# Editing a nanobody against a DUF4440 domain-containing protein

The surface covered by this nanobody combined a hydrophobic patch, formed largely by helix and strand residues, with neighbouring loops rich in polar and charged groups. It belonged to a DUF4440 domain-containing protein from Bacteroidota. All structures and binding outcomes described here were computed, not measured.

Target sequence: MKNLFFYLTLVIISACSGSSTQEVIDTDLAFSELSASQGMNHAFLTYAHDSAVMLRKNHEPILGSRAMHELFNAPDSSFTLTWKPSYATIAQSGELAYTYGIYTLTAGQDTSFGTYVTIWKKTAQGWRWVLDSGNAGLGIKNQ

Starting nanobody: QVQLVESGGGLVQPGRSLRLSCAASGYNVDIGYTAWYRQAPGKQRELVASIFFDDNTKYADSVKGRFTISRDNGKNTVYLQMNSLKPEDTAVYYCNVGYEEYWGQGTQVTVSS

This is the structural model for those sequences.
């Protein structure tokens, strides 16, 4: 009886090879593609963790699933938000990661650019964003 | 259901100011795209000013330096402050959200001595 319990504990030791930087990059790209194809509101709700936090200019932190549904509780519009990760990293434990990069807002010929950071947590359903924030502008570029 | 209610139009003398308001329901201006358009009699509707949710703004050349678009997320309302009004600014002004998707019924601005 005692020896059987010890062997069951040892069998649980396995290499965590299911979580990688590429997996996080692919998740962030899929998130951006969903935003492009089905709208920003739908994409953000689909990828949100239940404990998600959004940080916005001139706002207190926006906390949790109810607040996310209130924030994104409108029909998606003809404007689009898309982005590309410039960098991704994953914690040694494999359950927490972040991406950052450049976003693009487009409405007809109007375009706005900025930078973003997204923090991800691994769940049974895949990666879900737990913190998101962005800043408008890329600065002045010389020709 | 998106609804937009414009207000603040009227008859004013040249050089005076007006502030237009667009109160939205069913659309969150905090994460949206909002614009003011205007249409004078016999002319096409033209973009006056726009604002993205990241606070990037654009203005028609004819209103730069005189008009300011802004938003109040707490009231879910977008404003157009119109200073130094000219007879050429006479038009019906329309609030638009979602980039040409949802429109208010318009508010008349008349600038005449």

Residues are numbered sequentially along each chain, not by an antibody scheme. At the start, binder Ile31, Phe52 and Phe53 covered the hydrophobic patch, including target Met40, Leu71, Phe79 and Leu105. Each round edited the best design so far, called the reference.

## Round 1: Y33H

With Y33H in CDR1, predicted binding weakened greatly relative to the reference. Binder Tyr33 had rested on target Phe79 and Ala107 and hydrogen-bonded to Asp110. The shorter histidine may have been unable to replace these contacts in this setting, but the variant could not be placed reliably. The starting design remained the reference.

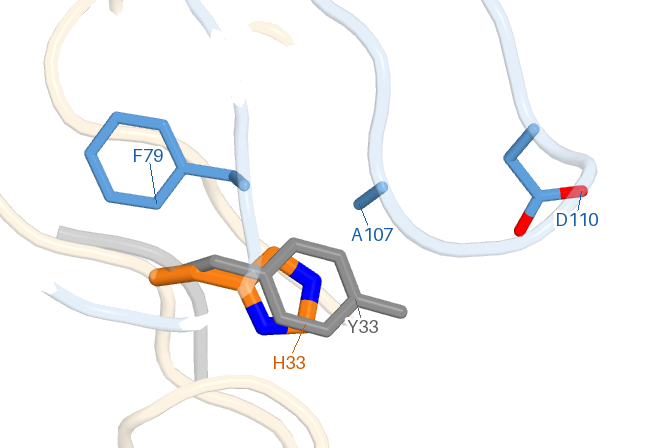
Y33H near target Phe79, Ala107 and Asp110, with the old side chain gray, the new one orange and target residues blue. Dashes in these pictures mark polar contacts in a single prediction; some don't hold up in repeat predictions, and the text doesn't count them.

## Round 2: Y33H, F52L, G98D, Y99K

In the variant combining Y33H, F52L, G98D and Y99K, predicted recognition of the target was better. In CDR3, Gly98 had made a backbone hydrogen bond with target Ser78; Asp98 bonded to target Asp76 and Ser77 instead, despite the nearby like charge. Lys99 lay against target Ser77 and Ser78, whereas tyrosine had reached Ala107 and Gly108.

His33 exchanged the bond to target Asp110 for one to Ser78. In CDR2, Leu52 kept target Leu105 and Ala107 and gained Phe79, but withdrew from the stretch around Asp110. Unedited binder Tyr27 also engaged target Asp76. A shift toward this target loop may explain why histidine was now tolerated, though no single edit could be credited. The variant became the reference.

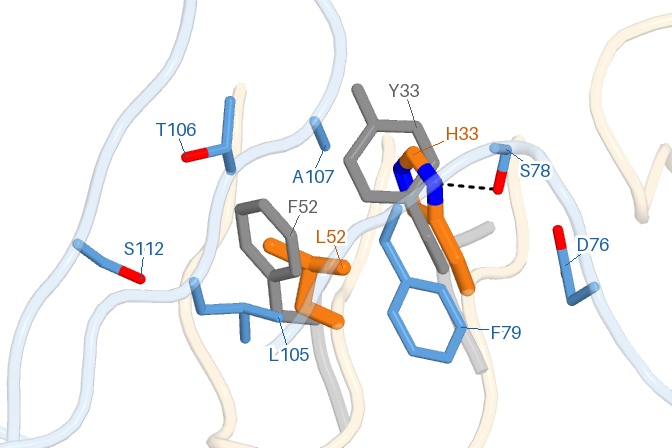
F52L and Y33H near target Ser78, Phe79, Leu105 and Ala107.

## Round 3: N28D, I31N, D55G, D98E

Once N28D, I31N, D55G and D98E were made, the modelled interaction was severely undermined, and no dependable pose emerged. Binder Ile31 had sat among target Met40, Leu71 and Phe72, a poor environment for polar asparagine, and glycine could not keep binder Asp55's salt bridge to target Lys57. Either change may have contributed, as may the other edits.

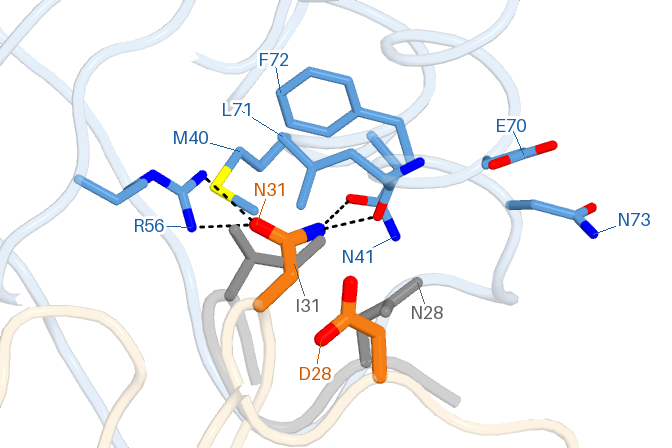
I31N and N28D near target Met40, Glu70, Leu71 and Phe72.

## Round 4: F53Y, N56Q, K58E, K99R

The edits F53Y, N56Q, K58E and K99R sharply weakened predicted binding and left the nanobody's placement uncertain. K58E reversed a charge that had paired with target Asp110, while F53Y added a hydroxyl to a ring surrounded by target Met40, Phe79, Leu81 and Leu105. Both were plausible liabilities, but neither was isolated.

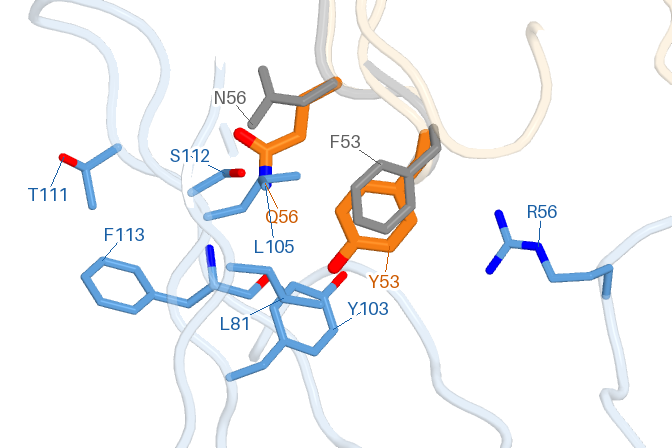
F53Y and N56Q, overlaid on the reference pose, near target Leu81, Tyr103, Leu105 and Ser112.

## Round 5: Y27N

In the Y27N variant, computed recognition was far poorer. Tyr27 of CDR1 had lain against target Ala74 and Asp76 and hydrogen-bonded to the latter. Asparagine was probably too short to do the same, although there was no trustworthy pose in which to check this.

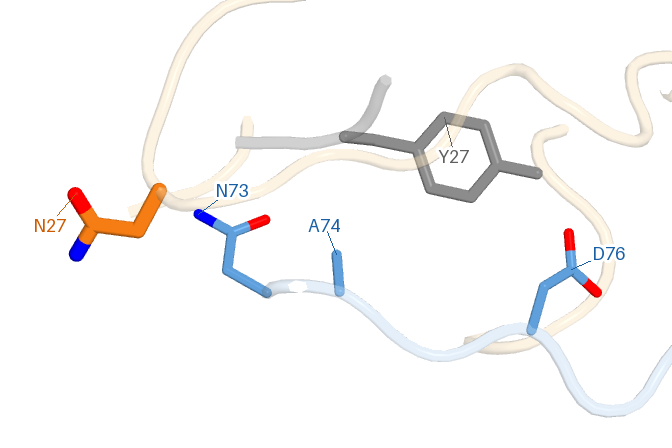
Y27N, overlaid on the reference pose, near target Asn73, Ala74 and Asp76.

## Round 6: D30S, H33Y, F53Y, D98G

After D30S, H33Y, F53Y and D98G were introduced, the predicted interaction was badly undermined. Both new tyrosines kept the packing of their predecessors, but Tyr33 lacked the hydrogen bond to target Ser78. Gly98 lost the bonds to target Asp76 and Ser77, and Ser30 the salt bridge to target Arg56. Binder Asn28 also released the target backbone, while the framework gained bonds to target Asn58. A looser hold on the target's Asp76 to Ser78 loop was one likely cause.

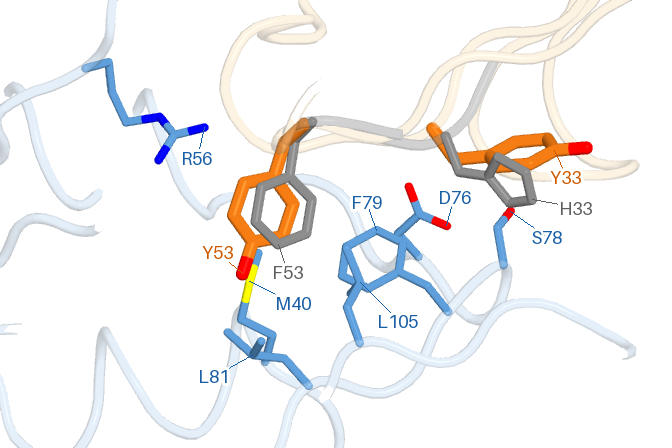
F53Y and H33Y near target Met40, Arg56, Ser78 and Phe79.

## Round 7: D98L

With D98L alone, predicted binding fell far below that of the reference. Leucine still touched target Asp76, but the hydrogen bonds to Asp76 and Ser77 disappeared, and binder Tyr27 lost its packing on the same loop. Polar contacts here appeared to be worth more than relief from a like charge.

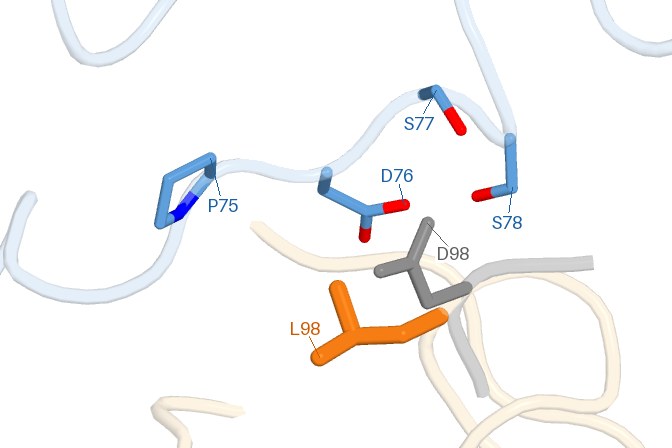
D98L near target Pro75, Asp76, Ser77 and Ser78.

## Round 8: Y27N, H33V, D54W, N56Y

The variant carrying Y27N, H33V, D54W and N56Y was predicted to recognize the target much more poorly, with no reliable binding mode. Y27N had already been damaging alone. Valine could not reproduce binder His33's side-chain chemistry beside target Ser78, and bulky aromatics replaced CDR2 residues bonded to target Ser112, but any added cost was unresolved.

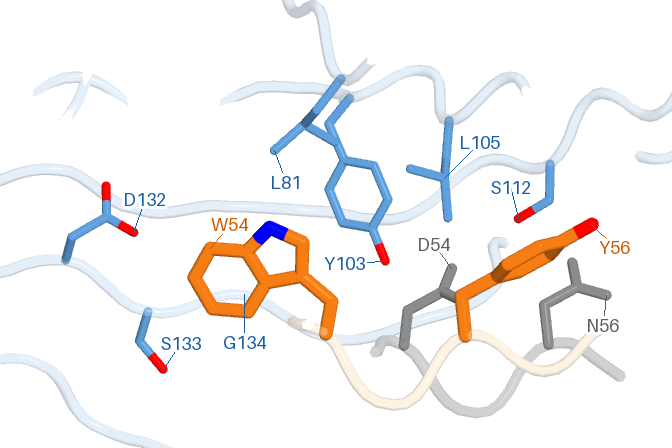
D54W and N56Y near target Tyr103, Leu105 and Ser112.

## Round 9: L52F, D98G

Once L52F and D98G restored the starting residues at those positions, the modelled interaction was strongly undermined. Phe52 spread across more of the target, reaching Thr106, Asp110 and Ser112, yet Gly98 only grazed target Ser77 and Ser78, and binder Tyr27 lost target Asp76. Broader packing apparently could not compensate for releasing that loop.

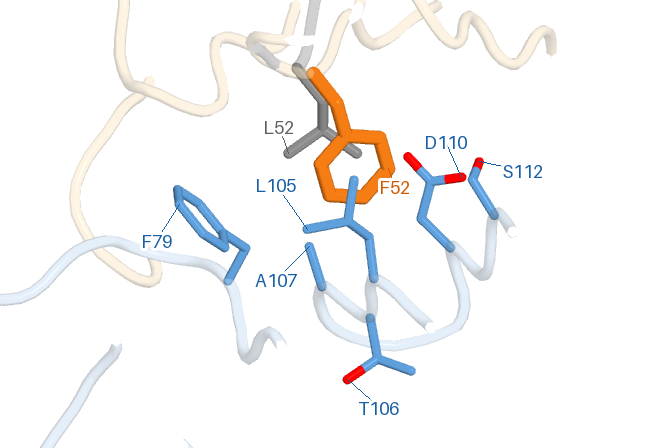
L52F near target Phe79, Leu105, Ala107 and Asp110.

## Round 10: N56H, E101K

With N56H and E101K, predicted binding improved relative to the reference. His56 in CDR2 stayed against target Ser112 without asparagine's hydrogen bond, and position 101 in CDR3 made no persistent target contact before or after. The contacts did not explain the gain. Both edits were carried forward.

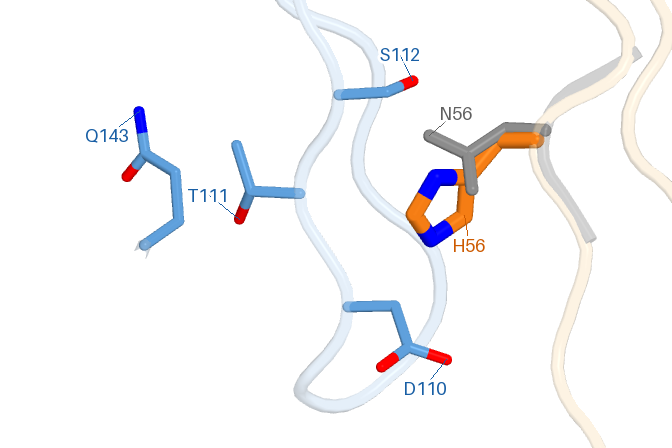
N56H near target Asp110, Thr111 and Ser112.

## Round 11: D30S

In the D30S variant, computed recognition was better. This CDR1 residue gave up its salt bridge with target Arg56 but kept its packing and backbone hydrogen bond there. In the binder framework, Asp72 and Gly74 gained hydrogen bonds to target Asn58, and binder Asn73 settled against target His59. The small, neutral serine may have let the framework approach this loop. The variant became the reference.

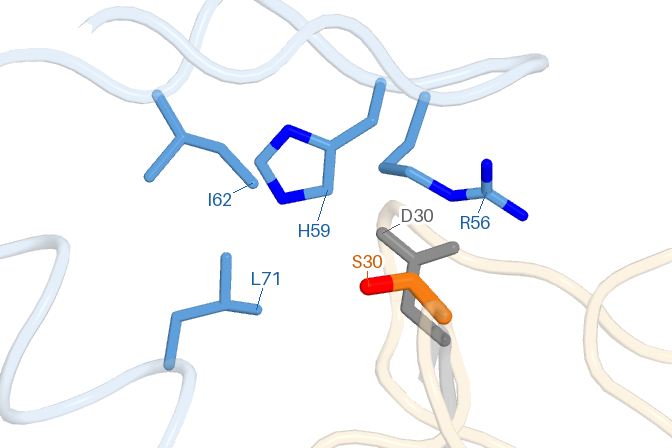
D30S near target Arg56, His59, Ile62 and Leu71.

## Round 12: Y27F

Once Y27F was made, the predicted interaction was greatly undermined. Without its hydroxyl, the ring lost the hydrogen bond to target Asp76 and only brushed the loop. Binder Asp98 also lost its backbone bond to that residue. Together with Y27N, this suggested that the position needed both tyrosine's reach and its polar tip.

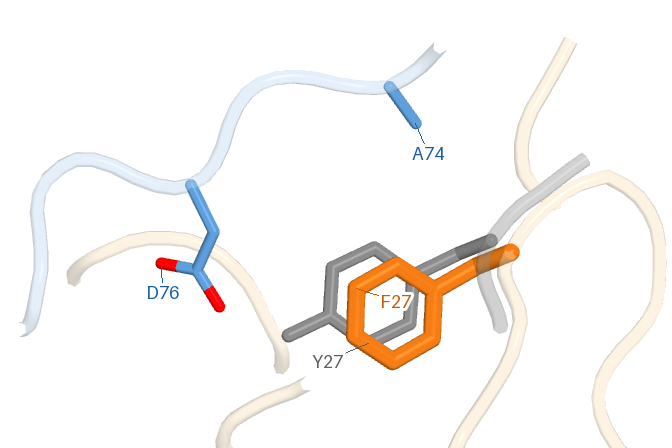
Y27F near target Ala74 and Asp76.

## Round 13: D54T

The D54T edit in CDR2 left predicted binding much weaker than in the reference. Threonine still packed against target Tyr103 and Leu105, but lost aspartate's hydrogen bonds to Tyr103 and Ser112 and its contact with Ala136. Binder Arg71 also came near the like-charged target Lys57. The branched side chain may have held its polar group too far from target Ser112.

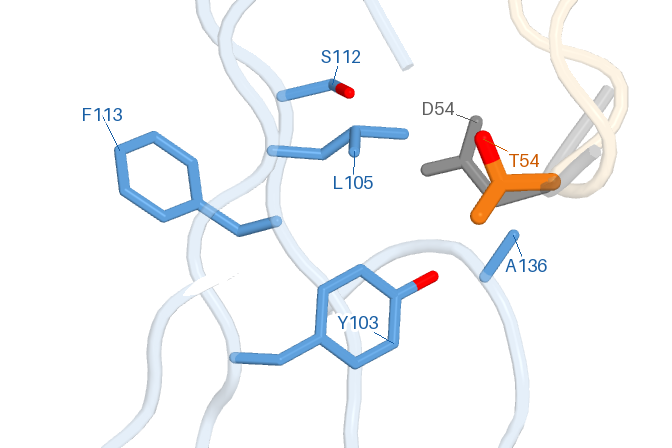
D54T near target Tyr103, Leu105, Ser112 and Ala136.

## Round 14: D54N

In the D54N variant, modelled recognition was essentially intact. Like threonine, asparagine lost the bond to target Tyr103 and the contact with Ala136, but it kept the bond to Ser112. That bond therefore seemed more important than the negative charge, although binder Arg71 also moved away from the like-charged target Arg56. The reference kept Asp54.

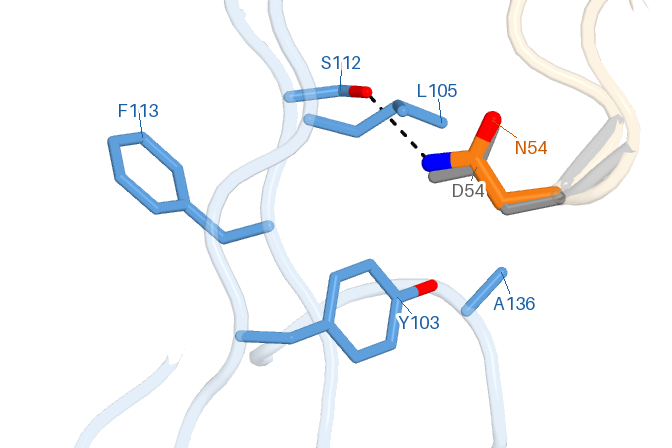
D54N near target Tyr103, Leu105, Ser112 and Ala136.

## Round 15: G26Y

After G26Y was made, the predicted interaction was preserved at about the reference level. Glycine and tyrosine alike only skimmed target Asn73 and Ala74, suggesting that this CDR1 position had room for bulk but little to gain from it. The edit was not retained.

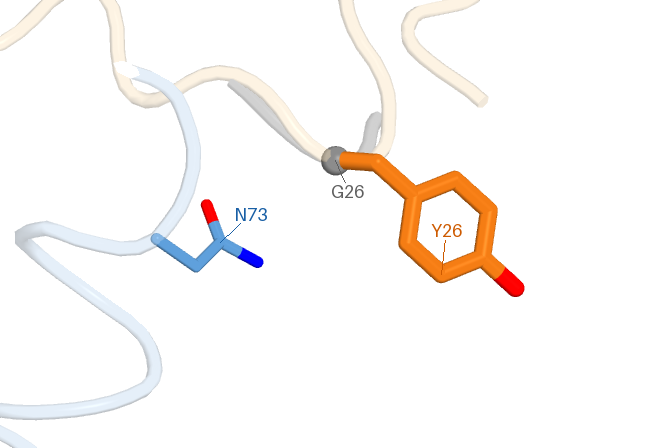
G26Y near target Asn73.

## Round 16: Y27Q, F53L

With Y27Q and F53L, predicted binding weakened sharply. Gln27 failed to engage target Asp76, and binder Asp98 again lost its backbone bond there. Leu53 kept target Met40, Phe79 and Leu105 but no longer reached Leu81, while binder Leu52 slipped off target Phe79. Given the sensitivity of position 27, the separate cost of F53L was unknown.

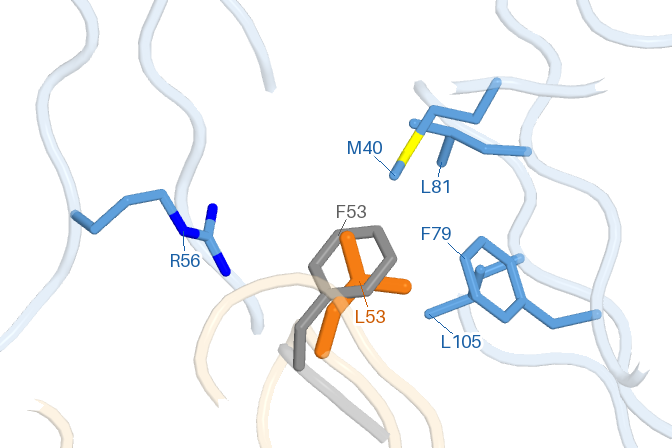
F53L near target Met40, Phe79, Leu81 and Leu105.

## Round 17: I31L, F53Y

In the variant with I31L and F53Y, computed recognition was far poorer, and the complex could not be modelled with confidence. Both original residues had touched target Met40 within the hydrophobic patch. Altered branching or an added hydroxyl may have disturbed a close fit, but the edits were not separated.

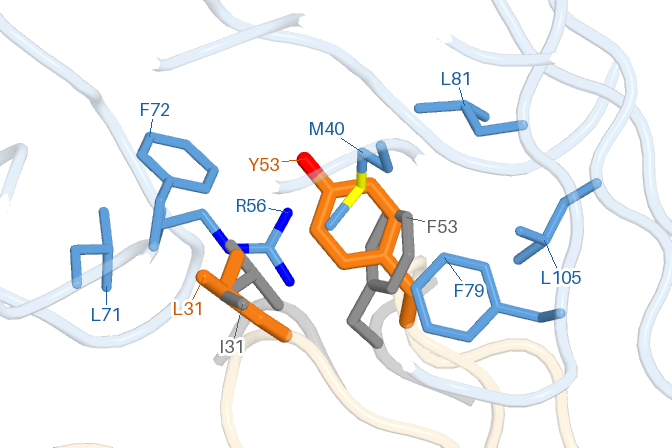
F53Y and I31L near target Met40, Leu71, Phe72 and Phe79.

## Round 18: N28L

Once N28L was made in CDR1, the modelled interaction was severely undermined. Leucine kept the packing against target Leu71 but lost asparagine's hydrogen bonds to the backbone of Glu70 and Leu71. Binder Asp54 also lost its packing on target Tyr103. The backbone near this helix end apparently needed a polar partner.

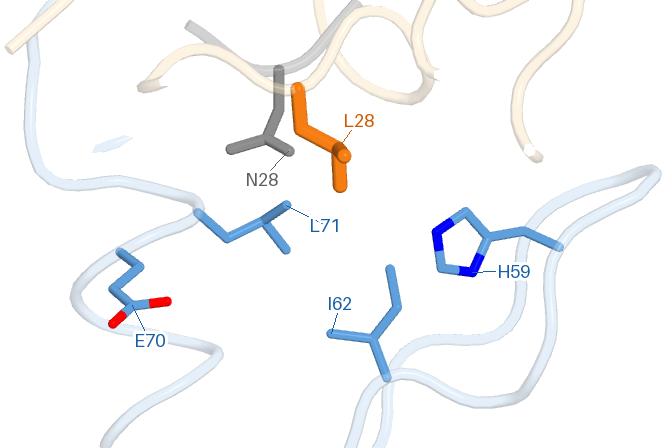
N28L near target His59, Ile62, Glu70 and Leu71.

## The final design

The best design was the round 11 variant, carrying D30S, Y33H, F52L, N56H, G98D, Y99K and E101K. Its predicted binding was far better than that of the start, and its interface was modelled with confidence.

Final nanobody: QVQLVESGGGLVQPGRSLRLSCAASGYNVSIGHTAWYRQAPGKQRELVASILFDDHTKYADSVKGRFTISRDNGKNTVYLQMNSLKPEDTAVYYCNVDKEKYWGQGTQVTVSS

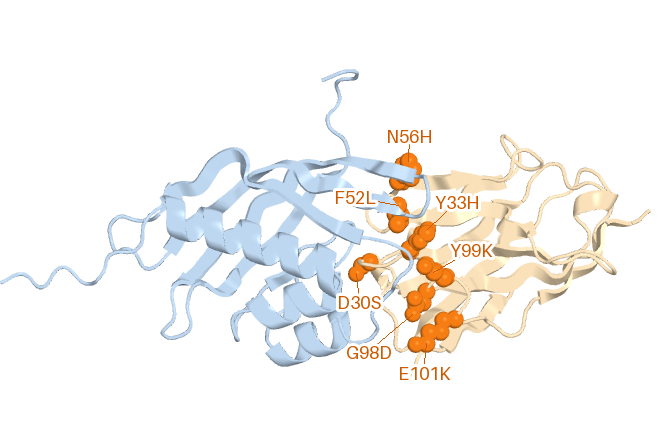
The final complex, with the target pale blue, the binder pale orange and side chains that differ from the start as orange spheres.

## What the target wants from a binder

The predictions favored a hydrophobic centre held in place by hydrogen bonds around its edge. Binder Ile31, Leu52 and Phe53 covered the target patch around Met40, Phe79 and Leu105. Every variant that altered position 31 or 53 fared much worse, though always alongside other edits.

On the target's Asp76 to Ser78 loop, the models favored tyrosine at binder position 27 and aspartate at 98, accompanied by histidine at 33. Elsewhere they favored asparagine at 28 for the target helix backbone, aspartate or asparagine at 54 for target Ser112, and serine over aspartate at 30 beside target Arg56. Binder Asp55 and Lys58 supplied salt bridges that were never tested individually, and position 26 tolerated bulk without benefit.

The edits to avoid were those that removed hydrogen bonds to target Asp76, Ser77 or the helix backbone, or from binder position 54 to target Ser112, even when the change looked conservative. Charge pairing alone was a poor guide: predicted binding improved when binder position 30 lost a salt bridge, and fell when leucine relieved the like-charge contact at position 98.